Nanobody variants against a bacterial DUF2750 protein

The target was a bacterial DUF2750 domain-containing protein, possibly just one domain of it. Its site brought together a helix near the N-terminus, a second helix with the loop following it, and a loop later in the chain. All structures and binding effects described here were computed, and none was measured.

Target sequence: MADTSKKIENILKMSEDERYDYFIRKVADFEEIWGLSDNGWALLGDNAGNQILPLWPEKEFAELCAIDQWKGYKPEVIQLDNFIEKWIPGMLNDKTLINVFLIPNGKGIVISPDDLNSDLQEELEQYE

Starting nanobody: EVQLVESGGGLVQAGGSLRLSCVASGITDGLDWMAWYRQPPGNERDWVATIVYGVTFYADSVKGRFTVSRDNAKNTLYLQMNSLEPEDTATYYCWDNNRYIWGQGTLVTVSS

Here is the predicted structure of the unmutated complex.
């Protein structure tokens, strides 16, 4: 088994596509999703007016991004069943997109809530 | 108790270089997640650089000029600052993310 420090280092060196795949596997396995909050969830915006919710697979990776515009924000967990049942429909209604596994100097994949949910459901079938 | 003590600040002319050190005492498990911040006079504390294990991240304003590194055998975090500009004038703090502690700061003044 790889050392925990080596695991984190290897994950942070992944491409955005690899971090997306890691997010899917980790979230399906641990059933937790992490965001950043300070009396409201951290959000990004694009030029088209879409809100984009950044999400992370683990507390530490969310905490890493609590810099600059998100200074003072804290990691906060969203349980996977609550995410699927309540967040996905709400974000679809609000036309909110998801930025998956952003890191400081690196982009995350931006995806619709229903496409993300589809990938999560496929992965969850492996744990049944 | 863990303490962080910065040193290496001072007065330097624009274009010059300084190397800051942050020595940690009371550490038994290394300096795996450390950062540098800076506070310009009369302003809030801004992020400068982070090192998480072997991976480094930099604020855009310092990328290419500053290099963060560490020596876990000496429990010391470093910030090599090159091509200094007057805008780099600030008190520089080290931050240990695993222990949620700040150093006391070291003043860097860059004159034109």
């Amino acid at each position: 088994m790889a050392d925990t420090s080596k695991k984190i280092e290897n994950i942070l060196k992944m491409s955005e596509d690899e971090r997306y795949d890691y997010f899917i596997r980790k979230v399906a396995d641990f059933e937790e999703i992490w965001g950043l909050s300070d009396n409201g969830w951290a959000l990004l915006g694009d030029n088209a007016g879409n809100q984009i919710l950044p999400l992370w697979p683990e507390k530490e990776f969310a905490e890493l991004c609590a810099i600059d515009q998100w200074k003072g924000y804290k990691p906060e967990v969203i349980q996977l069943d609550n995410f699927i049942e309540k967040w996905i429909p709400g974000m679809l209604n609000d036309k909110t997109l998801i930025n998956v596994f952003l890191i400081p100097n690196g982009k995350g994949i931006v995806i619709s809530p229903d496409d993300l949910n589809s990938d999560l459901q496929e992965e969850l079938e492996q744990y049944e | 108790e863990v303490q962080l003590v910065e040193s290496g600040g001072g007065l330097v002319q624009a274009g010059g270089s300084l190397r800051l050190s942050c020595v940690a005492s009371g550490i038994t498990d290394g300096l795996d997640w450390m950062a540098w911040y800076r506070q310009p006079p009369g302003n809030e504390r801004d992020w400068v650089a982070t090192i998480v294990y072997g991976v480094t991240f930099y604020a855009d304003s310092v990328k290419g000029r500053f290099t963060v590194s560490r020596d876990n055998a000496k429990n010391t975090l470093y910030l090599q600052m090159n091509s200094l500009e007057p805008e780099d004038t600030a008190t520089y703090y080290c931050w240990d993310n695993n222990r949620y502690i700040w150093g006391q700061g070291t003043l860097v003044t860059v004159s034109s």

Numbering runs sequentially along each chain, without an antibody numbering scheme. On the target, the first helix presented S5, I8, E9, L12 and K13, the second E60, E63 and L64, and the loops I67, D68, K71 and I103 to N105. The nanobody met this surface with W33 in CDR1, much of CDR2, Y100 in CDR3 and the framework residues E44, R45 and W47. Each variant was built on the best design so far, called the parent sequence.

Relative to the parent sequence, W33Y/V55L/F57L greatly weakened the predicted association. Binder W33 had rested on target E60, E63 and L64, while in CDR2, V55 lay against E9, L12 and K13, and F57 against L12, L64, P104 and N105. The replacements kept much of the nonpolar character, yet the variant could not be placed reliably, suggesting that shape mattered too.

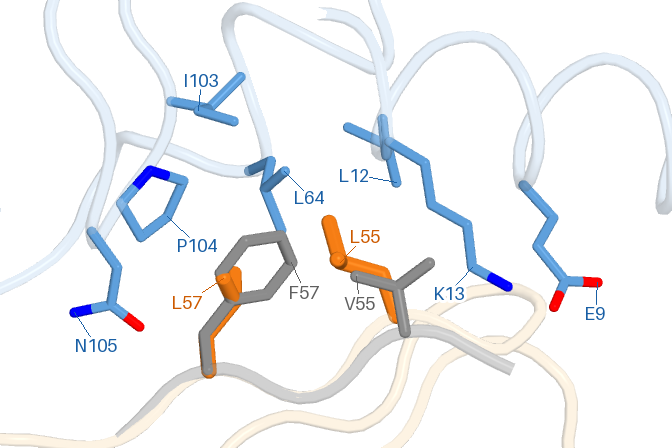
F57L and V55L overlaid on the parent pose near target L12, K13 and L64, with old side chains gray, new ones orange and target residues blue. Each close-up shows one of several predicted models, with close polar atoms joined by dashes; the text follows the consensus of the predictions, so the two can differ.

The T50L/G54F/Y58H variant was expected to bind far more weakly than its parent. In CDR2, T50 had only grazed target L64, G54 had grazed E9, and Y58 made a backbone hydrogen bond to N105. No dependable complex emerged. A phenyl ring replacing glycine may have crowded the helix, though the changes were not separated.

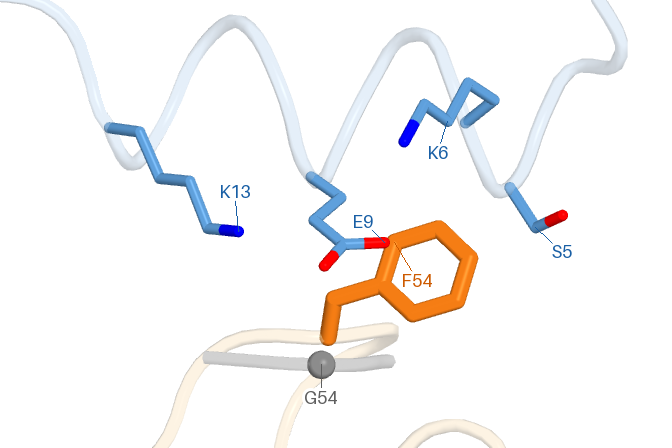
G54F overlaid on the parent pose beside target E9 and K13.

Y53T/F57R amounted to a large downgrade in predicted binding. Binder Y53 had covered target S5 and I8, and F57 had bridged L12 and L64. With one ring replaced by a short side chain and the other by a charge, the placement became uncertain, plausibly because nonpolar surface lost its cover.

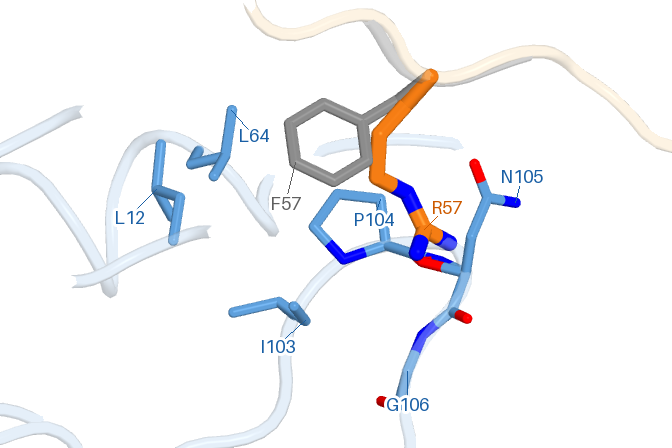
F57R overlaid on the parent pose among target L12, L64 and P104.

For W33H/V52A, the prediction was much worse binding. Histidine offered less surface than tryptophan for target E60, E63 and L64, and alanine less than CDR2's V52 for L12. Shrinking both may have left gaps against the helices, and the model found no convincing arrangement.

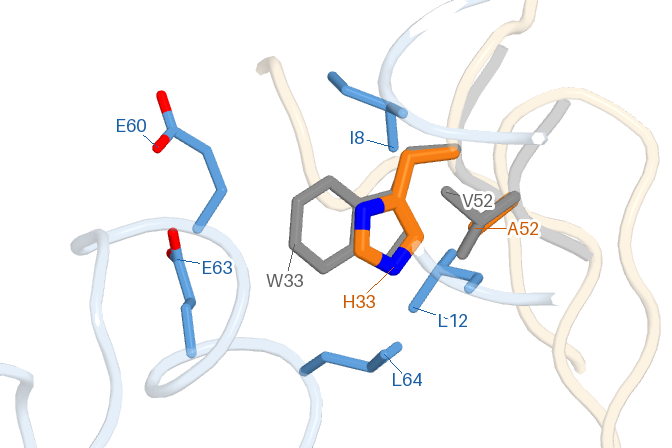
W33H and V52A overlaid on the parent pose near target L12, E60 and L64.

Against the parent sequence, T56Y/N97K/N98D strengthened the modelled association. In CDR3, N97 had merely brushed target E63, whereas K97 formed a salt bridge with it. Y56 in CDR2 gained a glancing contact with N105, and position 98 had no lasting partner before or after. The new charge pair was the likeliest explanation, and all three changes were carried forward.

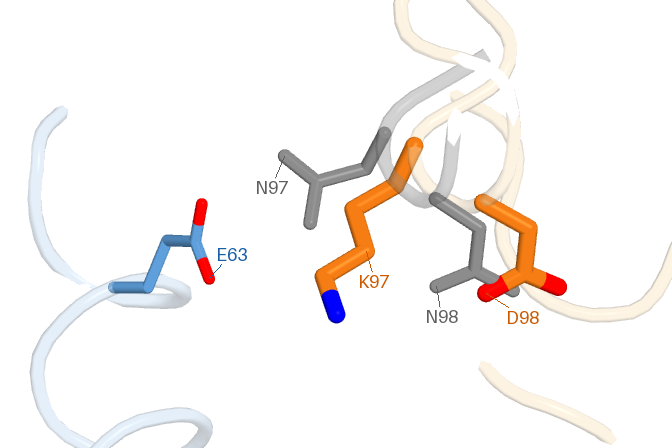
N97K and N98D with target E63.

The Y56T/Y100R variant was expected to bind about as well as its parent. Binder position 100 traded a hydrogen bond to target E63 for a salt bridge, while T56 gave up the light touch on N105. With K97 already there, another cation may have added little, or the changes may have offset each other. Neither was kept.

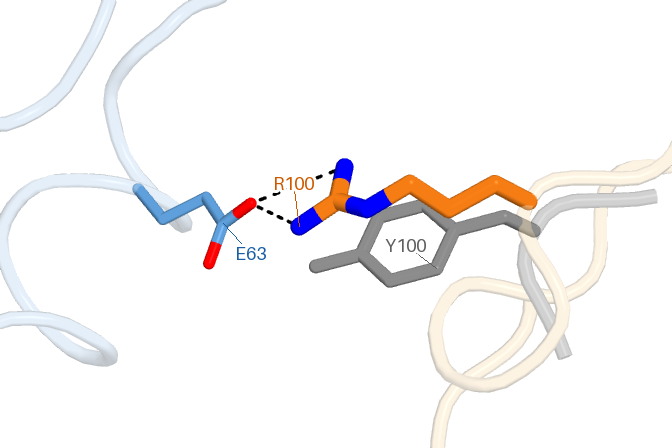
Y100R with target E63.

Y53R/V55T/F57V was a severe setback for predicted binding. In the parent, Y53 and V55 lay along the target's first helix, and F57 reached L12, L64 and P104. The changes made the first two more polar and shortened the third, probably eroding CDR2's nonpolar face. No trustworthy pose remained.

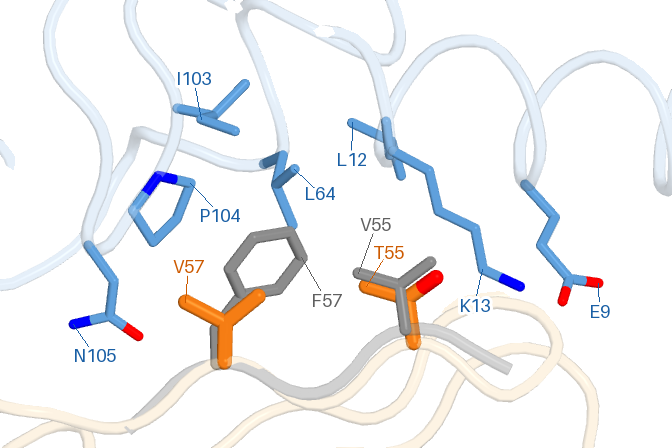
F57V and V55T overlaid on the parent pose near target L12, K13 and L64.

With T50Q/Y100E, predicted binding was far poorer, and the nanobody's position was unresolved. Glutamine put a longer polar group where T50 had skimmed target L64. Glutamate replaced a hydrogen-bond donor to E63 with a like charge, so repulsion was a reasonable suspect.

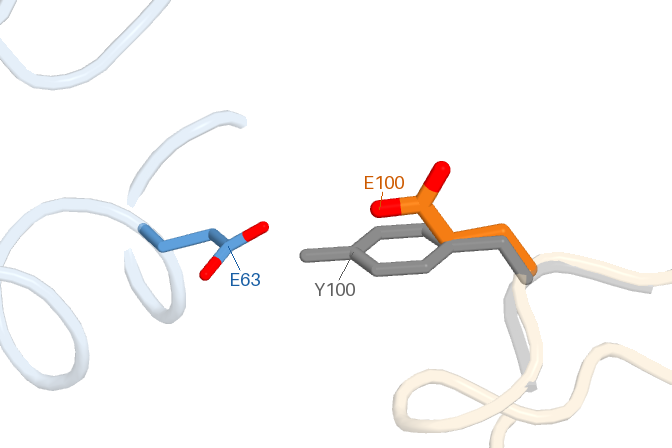
Y100E overlaid on the parent pose beside target E63.

Compared with the parent sequence, W33Q/G54S/Y100E sharply weakened the computed association. It removed the indole from target E60 and L64, again set an acid near E63, and added a hydroxyl where G54 had grazed E9 and K13. Without a reliable complex, their individual effects could not be read.

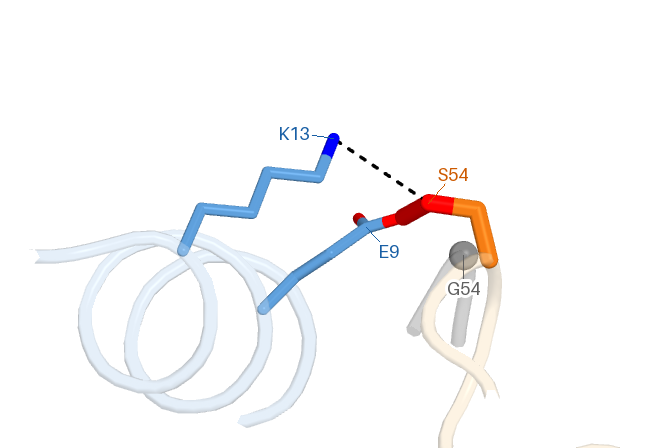
G54S with target E9 and K13.

The Y53L/F57Y/Y100V variant was predicted to bind much less well, with no settled geometry. Leucine replaced the binder ring over target S5, I8 and E9, and valine could not reproduce Y100's hydrogen bond to E63. Tyrosine at 57 brought a hydroxyl into the largely nonpolar neighborhood of L12, L64 and P104, where it may have lacked room or a partner.

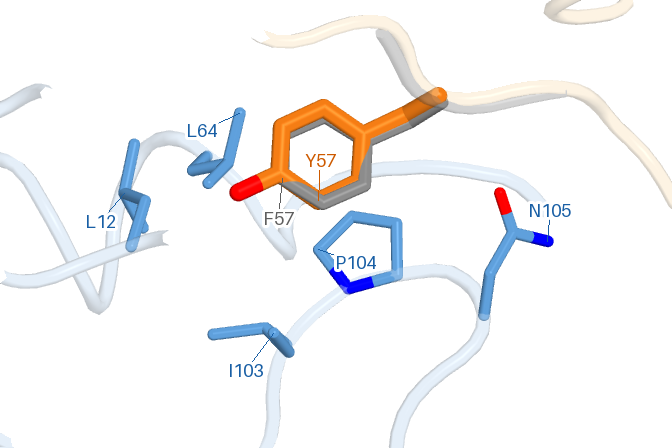
F57Y overlaid on the parent pose among target L12, L64 and P104.

W33N/V55Y/Y100R counted as a major downgrade in modelled binding and gave no credible docking. R100 had been tolerated earlier, so suspicion fell on the other binder positions. Asparagine could hardly cover target E60 and L64 as tryptophan had, and tyrosine was much bulkier than the valine against E9, L12 and K13.

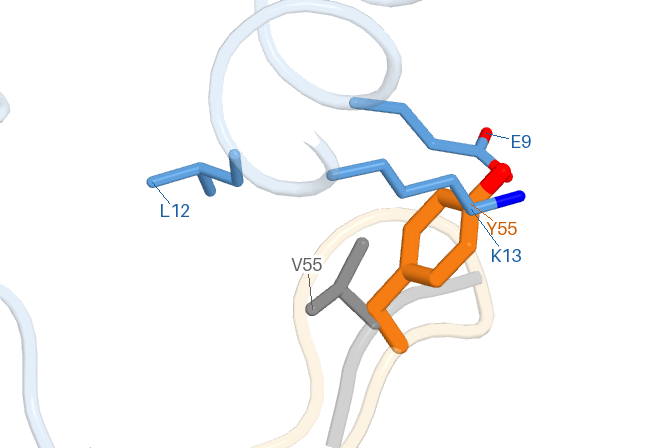
V55Y overlaid on the parent pose beside target E9, L12 and K13.

For Y53I/Y56F/F57S, the model predicted much weaker binding. Binder Y56 had hardly engaged target N105, making its change the mildest. Losing the rings of Y53 on the first helix and F57 against L12, L64 and P104 seemed a better explanation for the ill-defined complex.

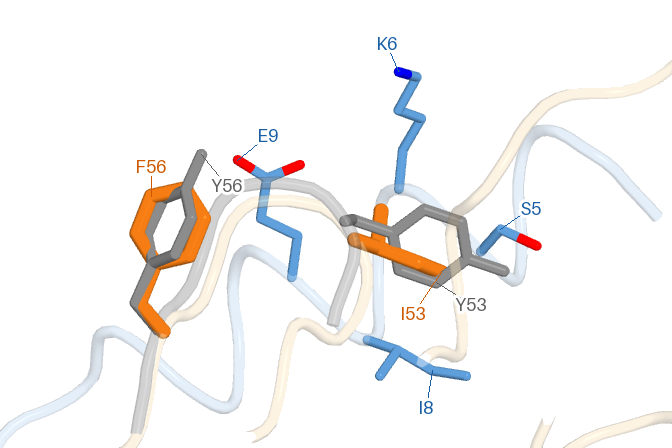
Y53I and Y56F overlaid on the parent pose near target S5, I8 and E9.

Relative to the parent sequence, G54S/K97R strengthened the predicted association. Where glycine had made only slight contact, S54 hydrogen bonded to target E9 and K13, also reaching E9 through a backbone bond. R97 retained the salt bridge to E63. Binder Y53 lost contact with I8, and V55 with E9, but the small hydroxyl apparently suited this charged helix face, although arginine may have contributed. Both changes were kept, and the earlier loss with G54S now seemed attributable to its companions.

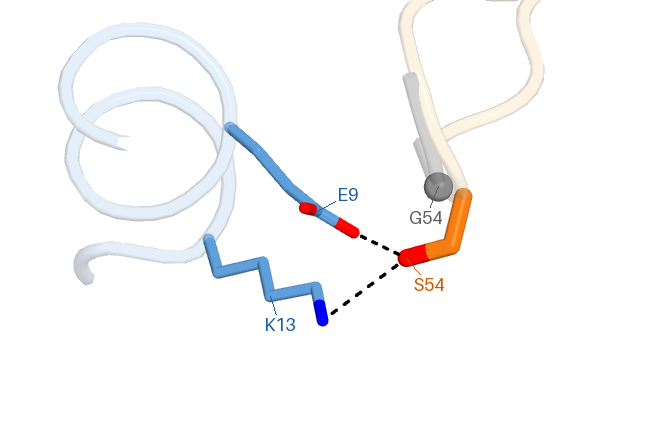
G54S with target E9 and K13.

The Y53N/V55W/F57Y variant was expected to bind far more weakly than its parent and had no well-defined placement. It shrank the binder side chain on target S5 and E9, put an indole in valine's space against L12 and K13, and again added a hydroxyl near L64. Any of these could have spoiled CDR2's fit.

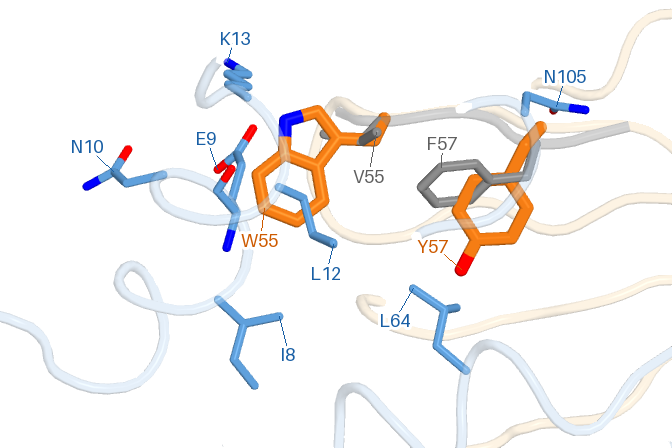
V55W and F57Y overlaid on the parent pose near target L12, K13 and L64.

T50I/Y100P proved an upgrade to predicted binding. T50 had scarcely reached target L64, but I50 nestled against both L64 and I67, a natural setting for a branched hydrocarbon. Framework W47 gained packing and a hydrogen bond with D68, and Y53 regained I8. Meanwhile S54 lost its backbone bond to E9, and P100 made no persistent contact, so Y100's bond to E63 was evidently dispensable here. Better nonpolar packing was the likely gain, though proline could have helped by shaping CDR3. Both changes went forward.

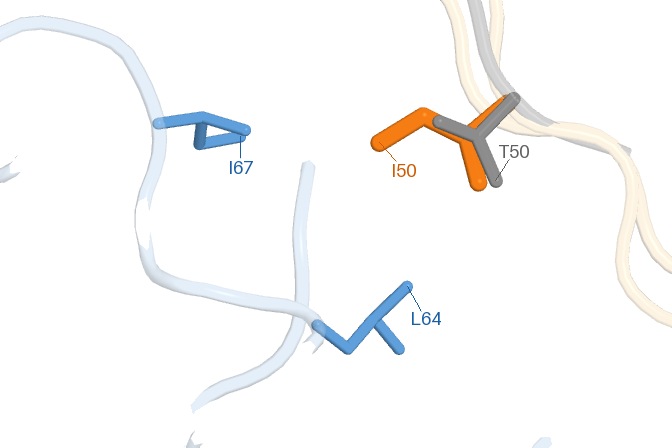
T50I with target L64 and I67.

For Y53R/F57Y, the expected result was much worse binding. Arginine might have paired with target E9, but it replaced a ring lying across S5, I8 and E9. Binder F57, now surrounded by L12, L64, I103 and P104, again acquired a hydroxyl. The model could not position this variant with confidence.

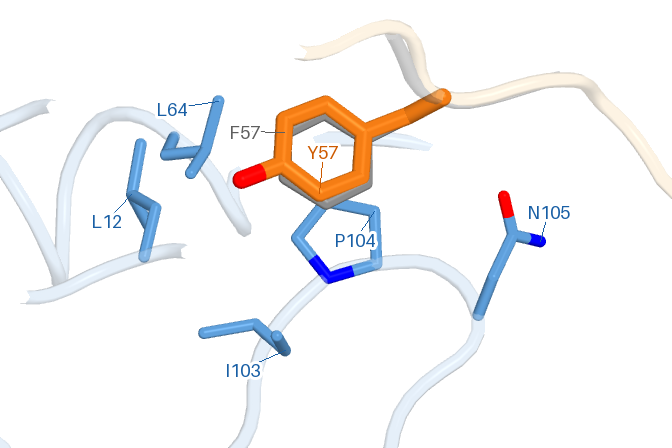
F57Y overlaid on the parent pose among target L12, L64, I103 and P104.

Set against the parent sequence, F57Y/R97K greatly weakened the modelled association and left the pose in doubt. Lysine at binder position 97 had already formed the salt bridge to target E63 in an earlier parent. That pointed to F57Y, and suggested that the nonpolar recess around L12 and L64 could not accommodate even an added hydroxyl.

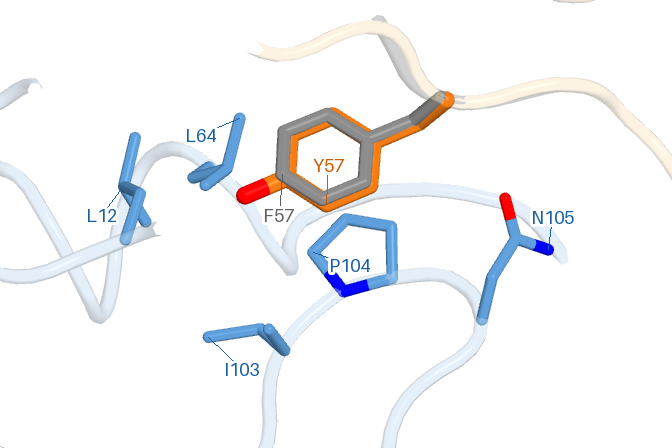
F57Y overlaid on the parent pose near target L12, L64 and P104.

The V55K/Y58S variant was predicted to bind far less well, without a convincing complex. Lysine put a positive charge where valine had leaned on target L12 and the likewise positive K13. Binder Y58 bonded to N105 through backbone, which serine could in principle preserve, so V55K was the more obvious suspect.

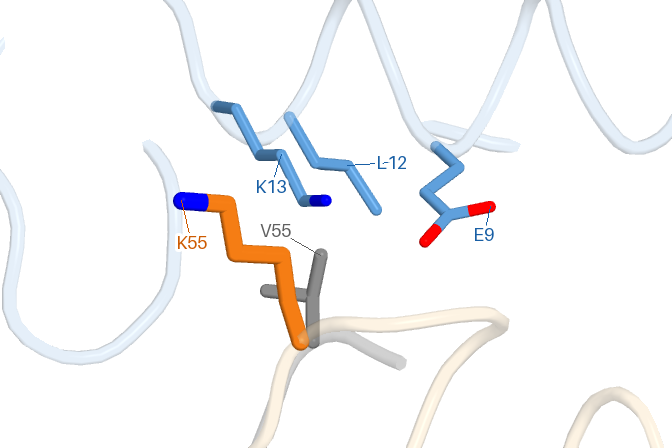
V55K overlaid on the parent pose beside target E9, L12 and K13.

I50L/Y53W came out as a large downgrade in predicted binding. L50 still met target I67 but lost L64. W53 kept S5 and E9 and reached A2 and K6, but gave up I8. Each change thus surrendered a hydrophobic partner, and the extra reach toward the N-terminus apparently did not compensate.

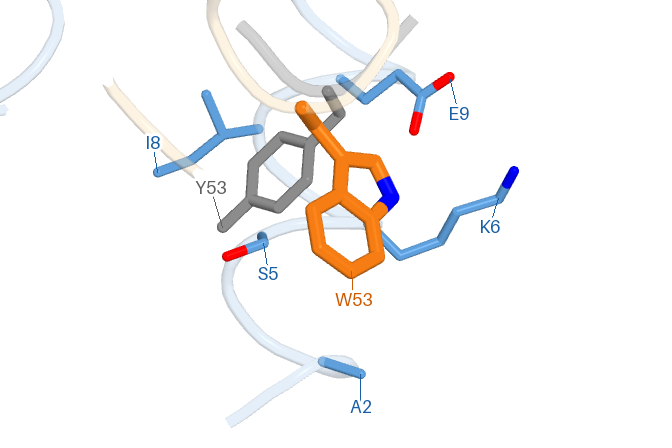
Y53W with target A2, S5, K6, I8 and E9.

The best design overall was the one produced by T50I/Y100P. It differed from the start by T50I/G54S/T56Y/N97R/N98D/Y100P, and it was predicted to bind far better, with a confidently modelled interface.

Final nanobody: EVQLVESGGGLVQAGGSLRLSCVASGITDGLDWMAWYRQPPGNERDWVAIIVYSVYFYADSVKGRFTVSRDNAKNTLYLQMNSLEPEDTATYYCWDRDRPIWGQGTLVTVSS

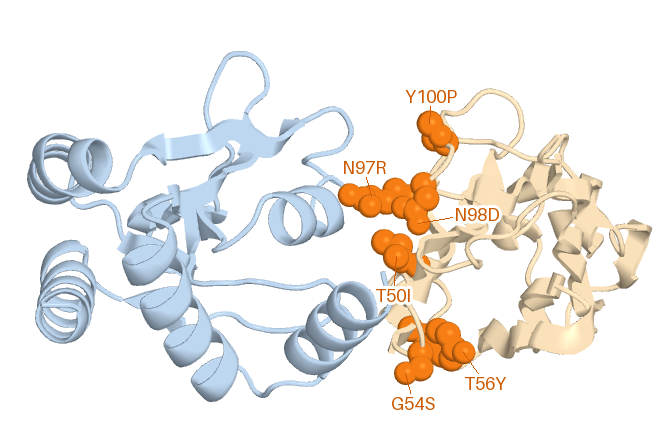
The whole final complex, with the target pale blue, the nanobody pale orange and side chains differing from the start as orange spheres.

On this target, the predictions favored a closely fitted nonpolar core. That meant phenylalanine at binder position 57 against target L12, L64, I103 and P104, isoleucine at 50 against L64 and I67, and tryptophan at 33 over E60 and L64. Along the first helix they favored compact valines at 52 and 55 on L12 and tyrosine at 53 across S5, I8 and E9.

Around that core, the preferred polar partners were a small hydroxyl at 54 for target E9 and K13 and a cation at 97 for E63. Binder Y58 held N105 through backbone, W47 engaged I67 and D68, and the framework secured K71 with salt bridges from E44 and D46 and a backbone bond from R45. Positions 56, 98 and 100 carried little of the final interface.

The predictions argued against replacing W33, Y53, V55 or F57, even conservatively, and against shrinking V52, bulk at 54, leucine or glutamine at 50 and an acid at 100 near target E63. Because changes always came in combination, these preferences remain inferences. The predicted gains all came with the core left intact and a marginal contact filled out by a side chain matching its neighbors.